Substitutions in a minibinder against a Streptomyces DUF6082 family protein

Target, a DUF6082 family protein from Streptomyces (possibly a single domain of it): MKTSLAVLGLVAVGAVQIAQKERHQRQTTEIAVARIHQDWLTHLTTHPNLAVLWAPKDLDAQQYVELLNANQQISSLGLRHRLGLARGQRLSYLATYLMGREHCRRYWQRFGAFREEEALGEKSREHFHEVMNDAYMAQQERKPADA

Starting minibinder: MAKEKLKEMAEKIAKMSEEQKIKFLEKHGIKAMPLFLLSIQAGKKEGIIPKDPKNPFEELGELAKASEENIEKLLSDEETLEKFMKALDETLKN

Predicted complex (target, then binder):
């Protein structure tokens, strides 16, 4: 009886330690990739001649740089959410702030569906997308269809 | 031909662990980013690189929508392609 309880306790502690190590490794990877991503976006936004090579043909360099800036802000908030630094009402306030900016709404209009597809299957990313999309839709409440 | 090179690069990237991808990008930096992103886009299109929402590199993929003309310019520099391919091979050895 006692020996079985001691073995069960050791297994439980081992399982918790494995899970914490995996979470730490995941967070370290998330931060490293986010830094690489932000550095790339910053490089494009500070080099318009390079940015234009990546821009959709319907956008000039300045219009695309504005979308890259929105990408930086939205992706940064997404990382903070995944790290547990922006949740609940705080996440909603920051999402609303970002969607109050026109270039963030233009970014979401163009790339929101793509980000939704990339988030499918991972609950934290799905929740972040839901909060951002709700903030976007709230800013769009005065649609021409009401006229 | 350029399409075959992208698929070959995508296959090598698909073999890389997350740590290897991070080290590759940290070492080779911004100069490697164009070919890295285009290779991932081609790999996803061909089914070589699966969609994985837990993969932090997924957010980088949306930037691989460069115009067709600009993609051809990026792929026409054989010296750059060779250096990129060698860098992938070096990363996979470690």
């Amino acid at each position: 009886m006692k020996t079985s309880l001691a073995v069960l306790g050791l297994v439980a502690v081992g399982a918790v330690q494995i899970a914490q190590k995996e979470r730490h490794q995941r967070q370290t990877t998330e931060i490293a990739v986010a830094r690489i991503h932000q550095d790339w976006l910053t490089h494009l936004t500070t080099h318009p001649n390079l940015a234009v090579l990546w821009a959709p043909k319907d956008l000039d360099a300045q219009q695309y740089v504005e979308l890259l800036n929105a990408n930086q802000q939205i992706s940064s908030l997404g990382l903070r959410h995944r790290l547990g630094l922006a949740r609940g009402q705080r996440l909603s306030y920051l999402a609303t702030y970002l969607m109050g900016r026109e270039h963030c709404r233009r970014y979401w209009q163009r790339f929101g569906a793509f980000r939704e597809e990339e988030a499918l299957g991972e609950k934290s990313r799905e929740h972040f997308h839901e909060v951002m999309n709700d903030a976007y839709m709230a800013q769009q409440e005065r649609k021409p269809a009401d006229a | 031909m350029a399409k075959e090179k992208l698929k070959e690069m995508a296959e090598k990237i698909a073999k890389m662990s997350e740590e290897q991808k991070i080290k590759f990008l940290e070492k080779h930096g911004i100069k490697a980013m164009p070919l890295f992103l285009l290779s991932i886009q081609a790999g996803k299109k061909e089914g070589i690189i699966p969609k994985d929402p837990k993969n932090p590199f997924e957010e980088l993929g949306e930037l691989a929508k460069a115009s067709e003309e600009n993609i051809e310019k990026l792929l026409s520099d054989e010296e750059t392609l060779e250096k990129f391919m060698k860098a992938l091979d070096e990363t996979l050895k470690n």

Nothing was measured in a lab: every structure and every effect described here was a computational prediction.

Round 1. E62→Q, in the binder's loop, left predicted binding essentially unchanged. The glutamate had hydrogen-bonded to target N71 and Y107 and rested against Y107 and F114. Glutamine, similar in shape but neutral, kept the Y107 bond and the F114 contact, suggesting that the charge was dispensable. The starting design remained the template, the best design so far.

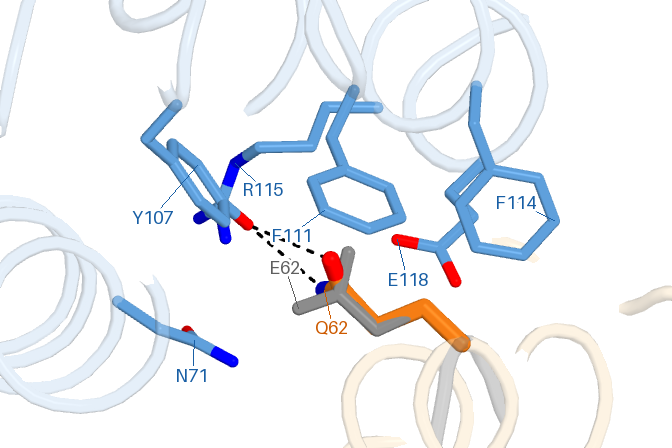
E62→Q, with the old side chain in gray, the new one in orange, and target residues including N71, Y107 and F114 in blue. Only one of the repeated predictions is pictured each time, with dashes for its possible hydrogen bonds; only those that persist from model to model count as bonds in the text.

Round 2. The loop substitutions L60→G and E62→Q together improved predicted binding. L60 had leaned on target H37; with glycine there, the binder shifted and the backbone at 60 hydrogen-bonded to target Y107 and E118. Q62 now touched target L68 and F111 and bonded to N71. Since E62→Q alone had been neutral, glycine was the likelier cause, perhaps because having no side chain let the backbone approach polar partners. Both substitutions entered the template.

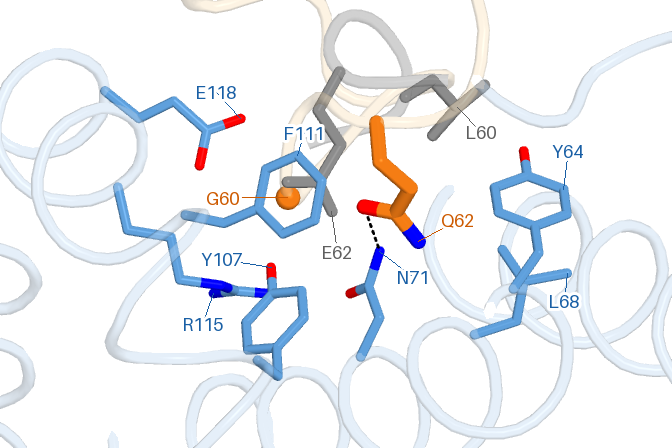
L60→G and E62→Q among target residues including L68, N71, Y107, F111 and E118.

Round 3. With G61→M, at the next loop position, predicted binding was greatly reduced. G61 had only grazed target F114 and E118. Methionine reached target H37, but binder P53 lost F114, and binder K54 lost both its E118 contact and its hydrogen bond to the L120 backbone. Making room for a long side chain apparently disturbed the surrounding loop, and G61 was kept.

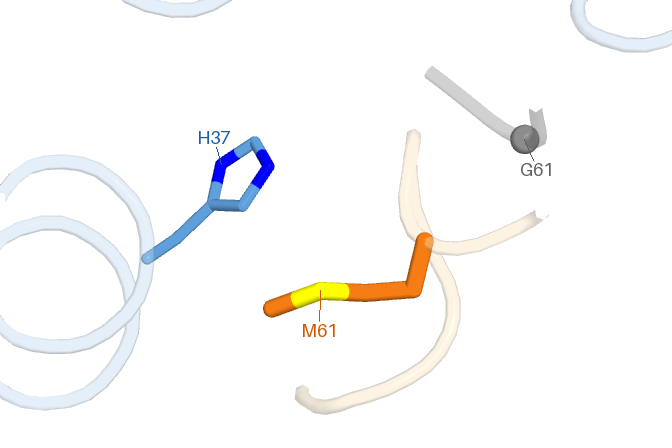
G61→M beside target H37, with the old binder laid onto the new pose.

Round 4. L74→F, in binder helix 4, improved predicted binding and was carried forward. Leucine had touched only target L53, whereas phenylalanine spanned L50, L53 and W54. The broader aromatic ring probably covered this hydrophobic patch more fully. Binder Q62 and A64 also picked up contacts with target W54 and A55, respectively.

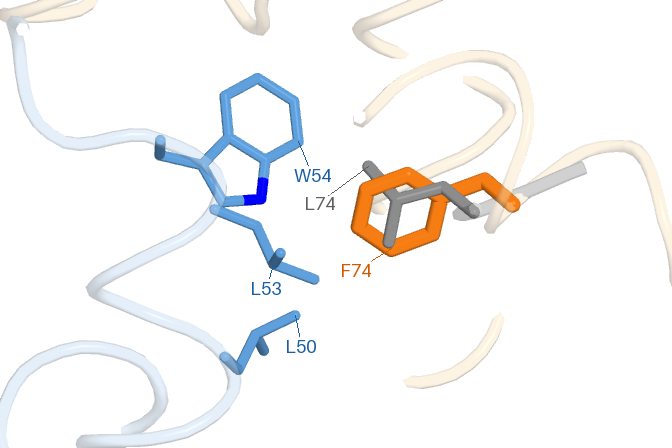
L74→F with target L50, L53 and W54.

Round 5. Combining E18→Q in helix 2 with G61→P in the loop sharply reduced predicted binding. Both original residues had made only marginal contact. Q18 settled against target T29 and P61 against F114, while binder P53 lost target F114 and E117, and binder K54 lost E118. Proline restricts the backbone, and the losses resembled those of round 3, so position 61 was the natural suspect, although the substitutions were not separated. Neither was retained.

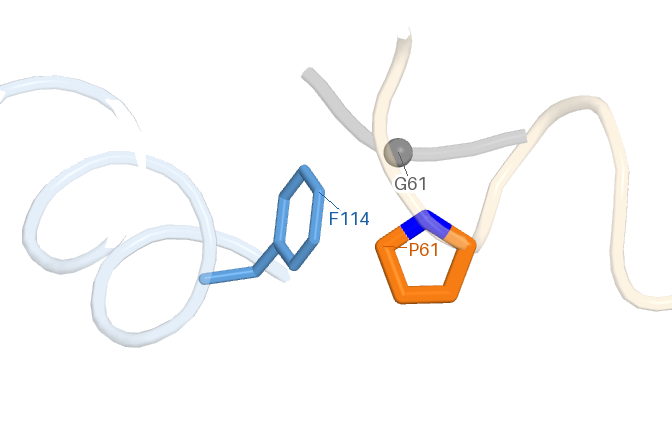
G61→P next to target F114.

Round 6. I30→P in helix 3 and E59→L in the loop, made together, greatly reduced predicted binding. No reliable pose emerged, so new contacts could not be read. In the template, I30 lay against target D39, W40 and H43. E59 formed a salt bridge with target R115, touched H37 and S75, and made backbone hydrogen bonds to H37 and N71. Leucine could not supply that salt bridge, but this round alone could not assign blame. The template stood.

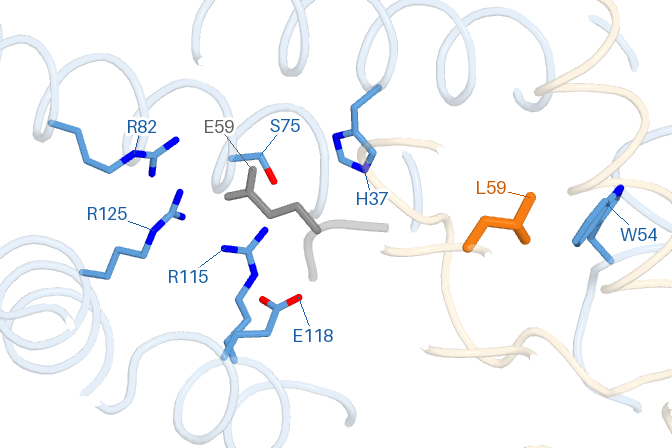
E59→L, laid onto the earlier design's pose, with target residues including H37, S75, R82 and R115.

Round 7. I30→P by itself improved predicted binding and joined the template. Proline kept target W40 and H43 while giving up D39. Binder I22 and E26 gained target I36, and binder P34 gained W54, although some loop contacts disappeared. A more compact residue may have let the helices seat better. The result also pointed to E59→L as the damaging half of round 6.

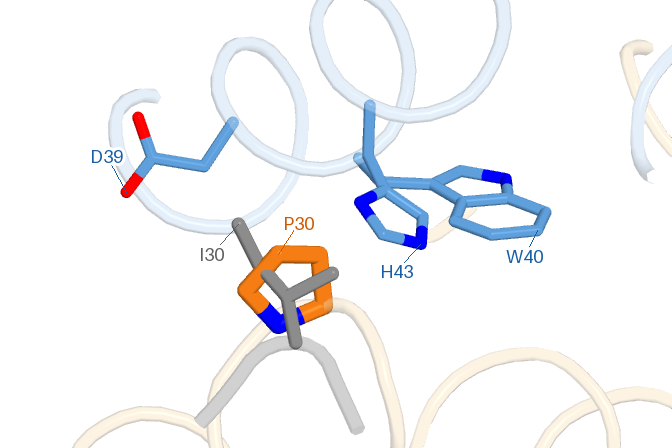
I30→P with target D39, W40 and H43.

Round 8. After L37→F in helix 3, predicted binding was reduced. Leucine had bridged target W40 and W54, but phenylalanine reached only W40. Binder P30 also lost W40, and binder N70 lost its hydrogen bond to the target L53 backbone. The exchange that helped at position 74 seemed to fit poorly here, where leucine already served both tryptophans. L37 stayed.

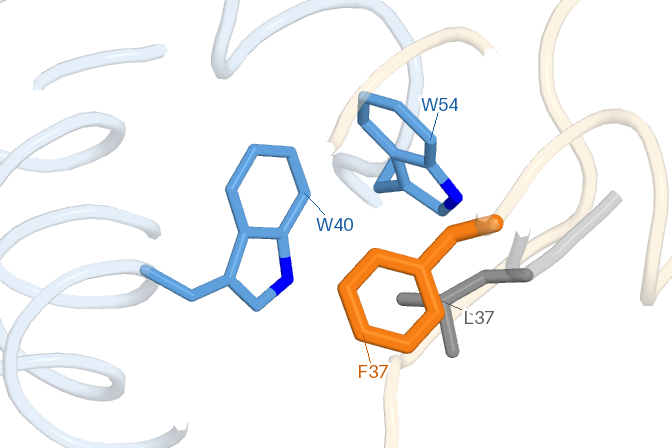
L37→F with target W40 and W54.

Round 9. The loop substitution G60→Y reduced predicted binding by a wide margin. Glycine's backbone bonds to target Y107 and E118 gave way to tyrosine contacts with V33, A34 and H37. The binder shifted, and although its P53 found new partners, its L37 left both tryptophans. Like the original leucine, tyrosine seemed too bulky to allow the close backbone approach, and the template kept glycine.

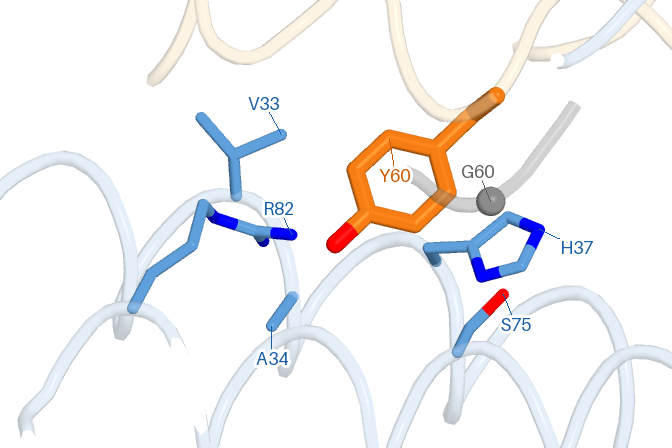
G60→Y near target V33, A34 and H37, with the old binder laid onto the new pose.

Round 10. I22→H, in helix 2, reduced predicted binding and was dropped. Isoleucine had covered target V33 and I36, while histidine held only V33. A polar, flat ring was probably a poorer match for this aliphatic surface, and a new contact between binder A64 and target W54 did not make up for it.

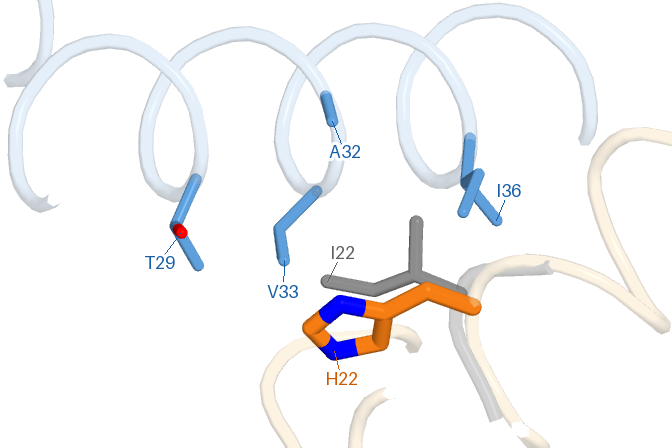
I22→H with target T29, A32, V33 and I36.

Round 11. When E59→F and Q62→M were paired in the loop, predicted binding was severely reduced. The variant could not be placed on the target with confidence. In the template, Q62 contributed only a backbone hydrogen bond to target Y64, whereas E59 paired with R115 amid other polar contacts. A hydrophobic residue at 59 had again accompanied loss of the pose, implicating the glutamate's removal, though Q62→M may have contributed. Both were discarded.

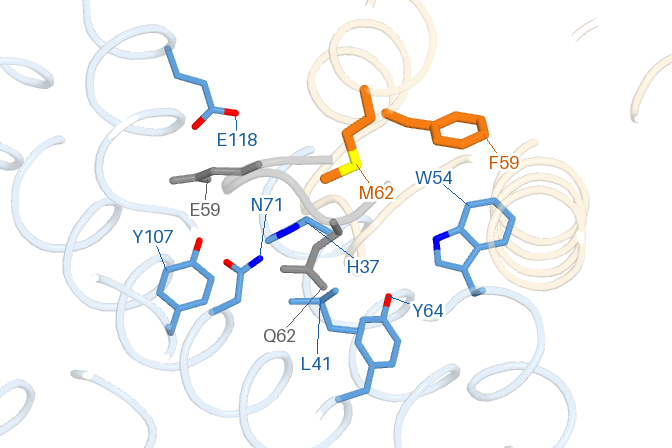
E59→F and Q62→M, laid onto the earlier design's pose, with target residues including H37, Y64 and N71.

Round 12. P34→L in helix 3 gave reduced predicted binding. Leucine touched target W40 and W54 just as proline had, so its own contacts did not explain the result. Farther away, binder F74 lost W54 and binder N70 lost its bond to the L53 backbone, hinting that the larger side chain displaced helix 4. The template retained P34.

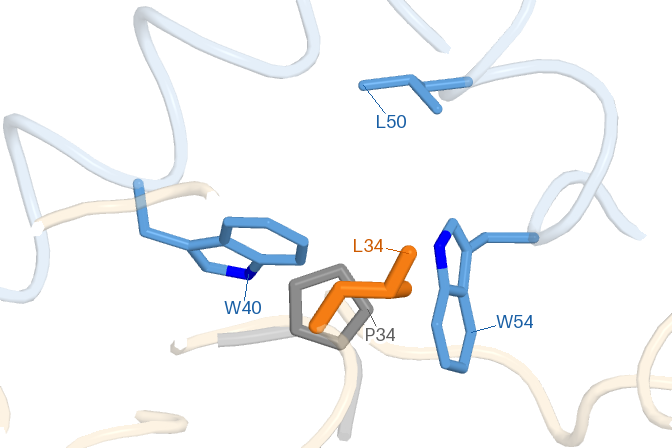
P34→L with target W40, L50 and W54.

Round 13. L38→E, also in helix 3, strongly reduced predicted binding. Leucine had rested on target W54, but glutamate found no stable partner. Binder L37 lost W54 as well, and binder I22 and K54 lost target I36 and E118, respectively. Burying a charge against a hydrophobic surface is costly, which plausibly unsettled the wider interface. L38 was kept.

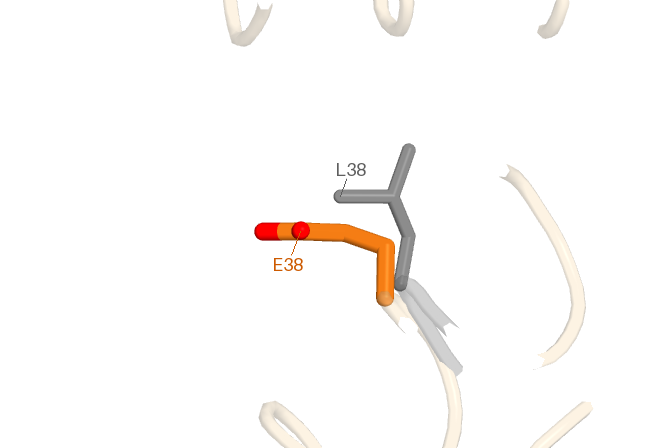
L38→E, with the old binder laid onto the new pose and no target residue close enough to draw.

Round 14. With E26→A in helix 2, predicted binding was about unchanged. Glutamate had lain against target I36, which alanine only brushed, and binder I22 lost I36 too. Those contacts therefore looked expendable, suggesting that histidine's polarity or shape had mattered more in round 10 than the missing I36 contact. The template stayed as it was.

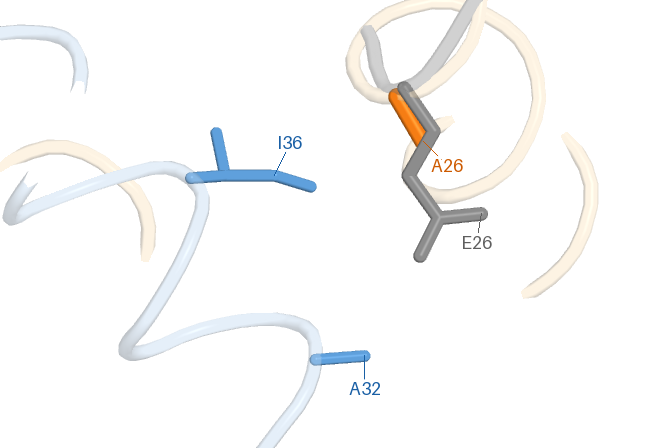
E26→A with target A32 and I36.

Round 15. E18→L in helix 2 plus P30→A in helix 3 left predicted binding effectively unchanged. Position 18 stayed at the fringe, skimming target T29 and now V33, while A30 kept target H43 but lost W40. Unless the effects cancelled, position 30 seemed to need compactness more than proline specifically. Neither substitution was adopted.

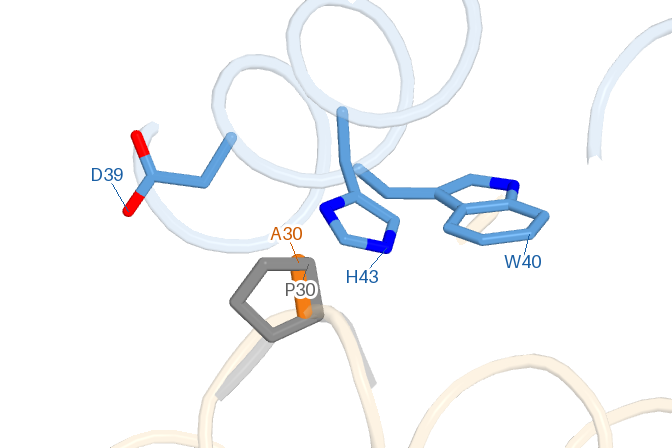
P30→A with target D39, W40 and H43.

The best design was the template from round 7, carrying I30→P, L60→G, E62→Q and L74→F. Its predicted binding was greatly improved over the start, and its interface was modelled with confidence.

Final sequence: MAKEKLKEMAEKIAKMSEEQKIKFLEKHGPKAMPLFLLSIQAGKKEGIIPKDPKNPFEEGGQLAKASEENIEKFLSDEETLEKFMKALDETLKN

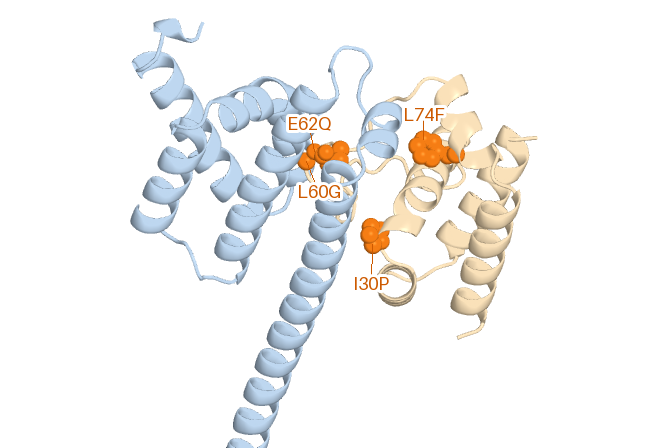
The final complex, with the target in pale blue, the binder in pale orange, and side chains that differ from the start as orange spheres.

Overall, the predictions favored closely fitted hydrophobic cover for target W40 and W54, supplied by binder M33, P34, L37 and L38. They also favored a compact residue at binder position 30, beside target H43, and an aromatic one at 74, across target L50, L53 and W54, with binder N70 bonding to the L53 backbone nearby. Target V33 and I36 suited nonpolar partners, including binder I22, L25 and F57.

In the binder's loop, the predictions favored glutamate at 59 to pair with target R115, glycine at 60 for backbone bonds to target Y107 and E118, and glycine at 61. Binder positions 18, 26 and 62 appeared more tolerant. The changes to avoid were bulk at 60 or 61, larger side chains at 34 or 37, histidine at 22, a negative charge at 38 and, most likely, a hydrophobic replacement for E59.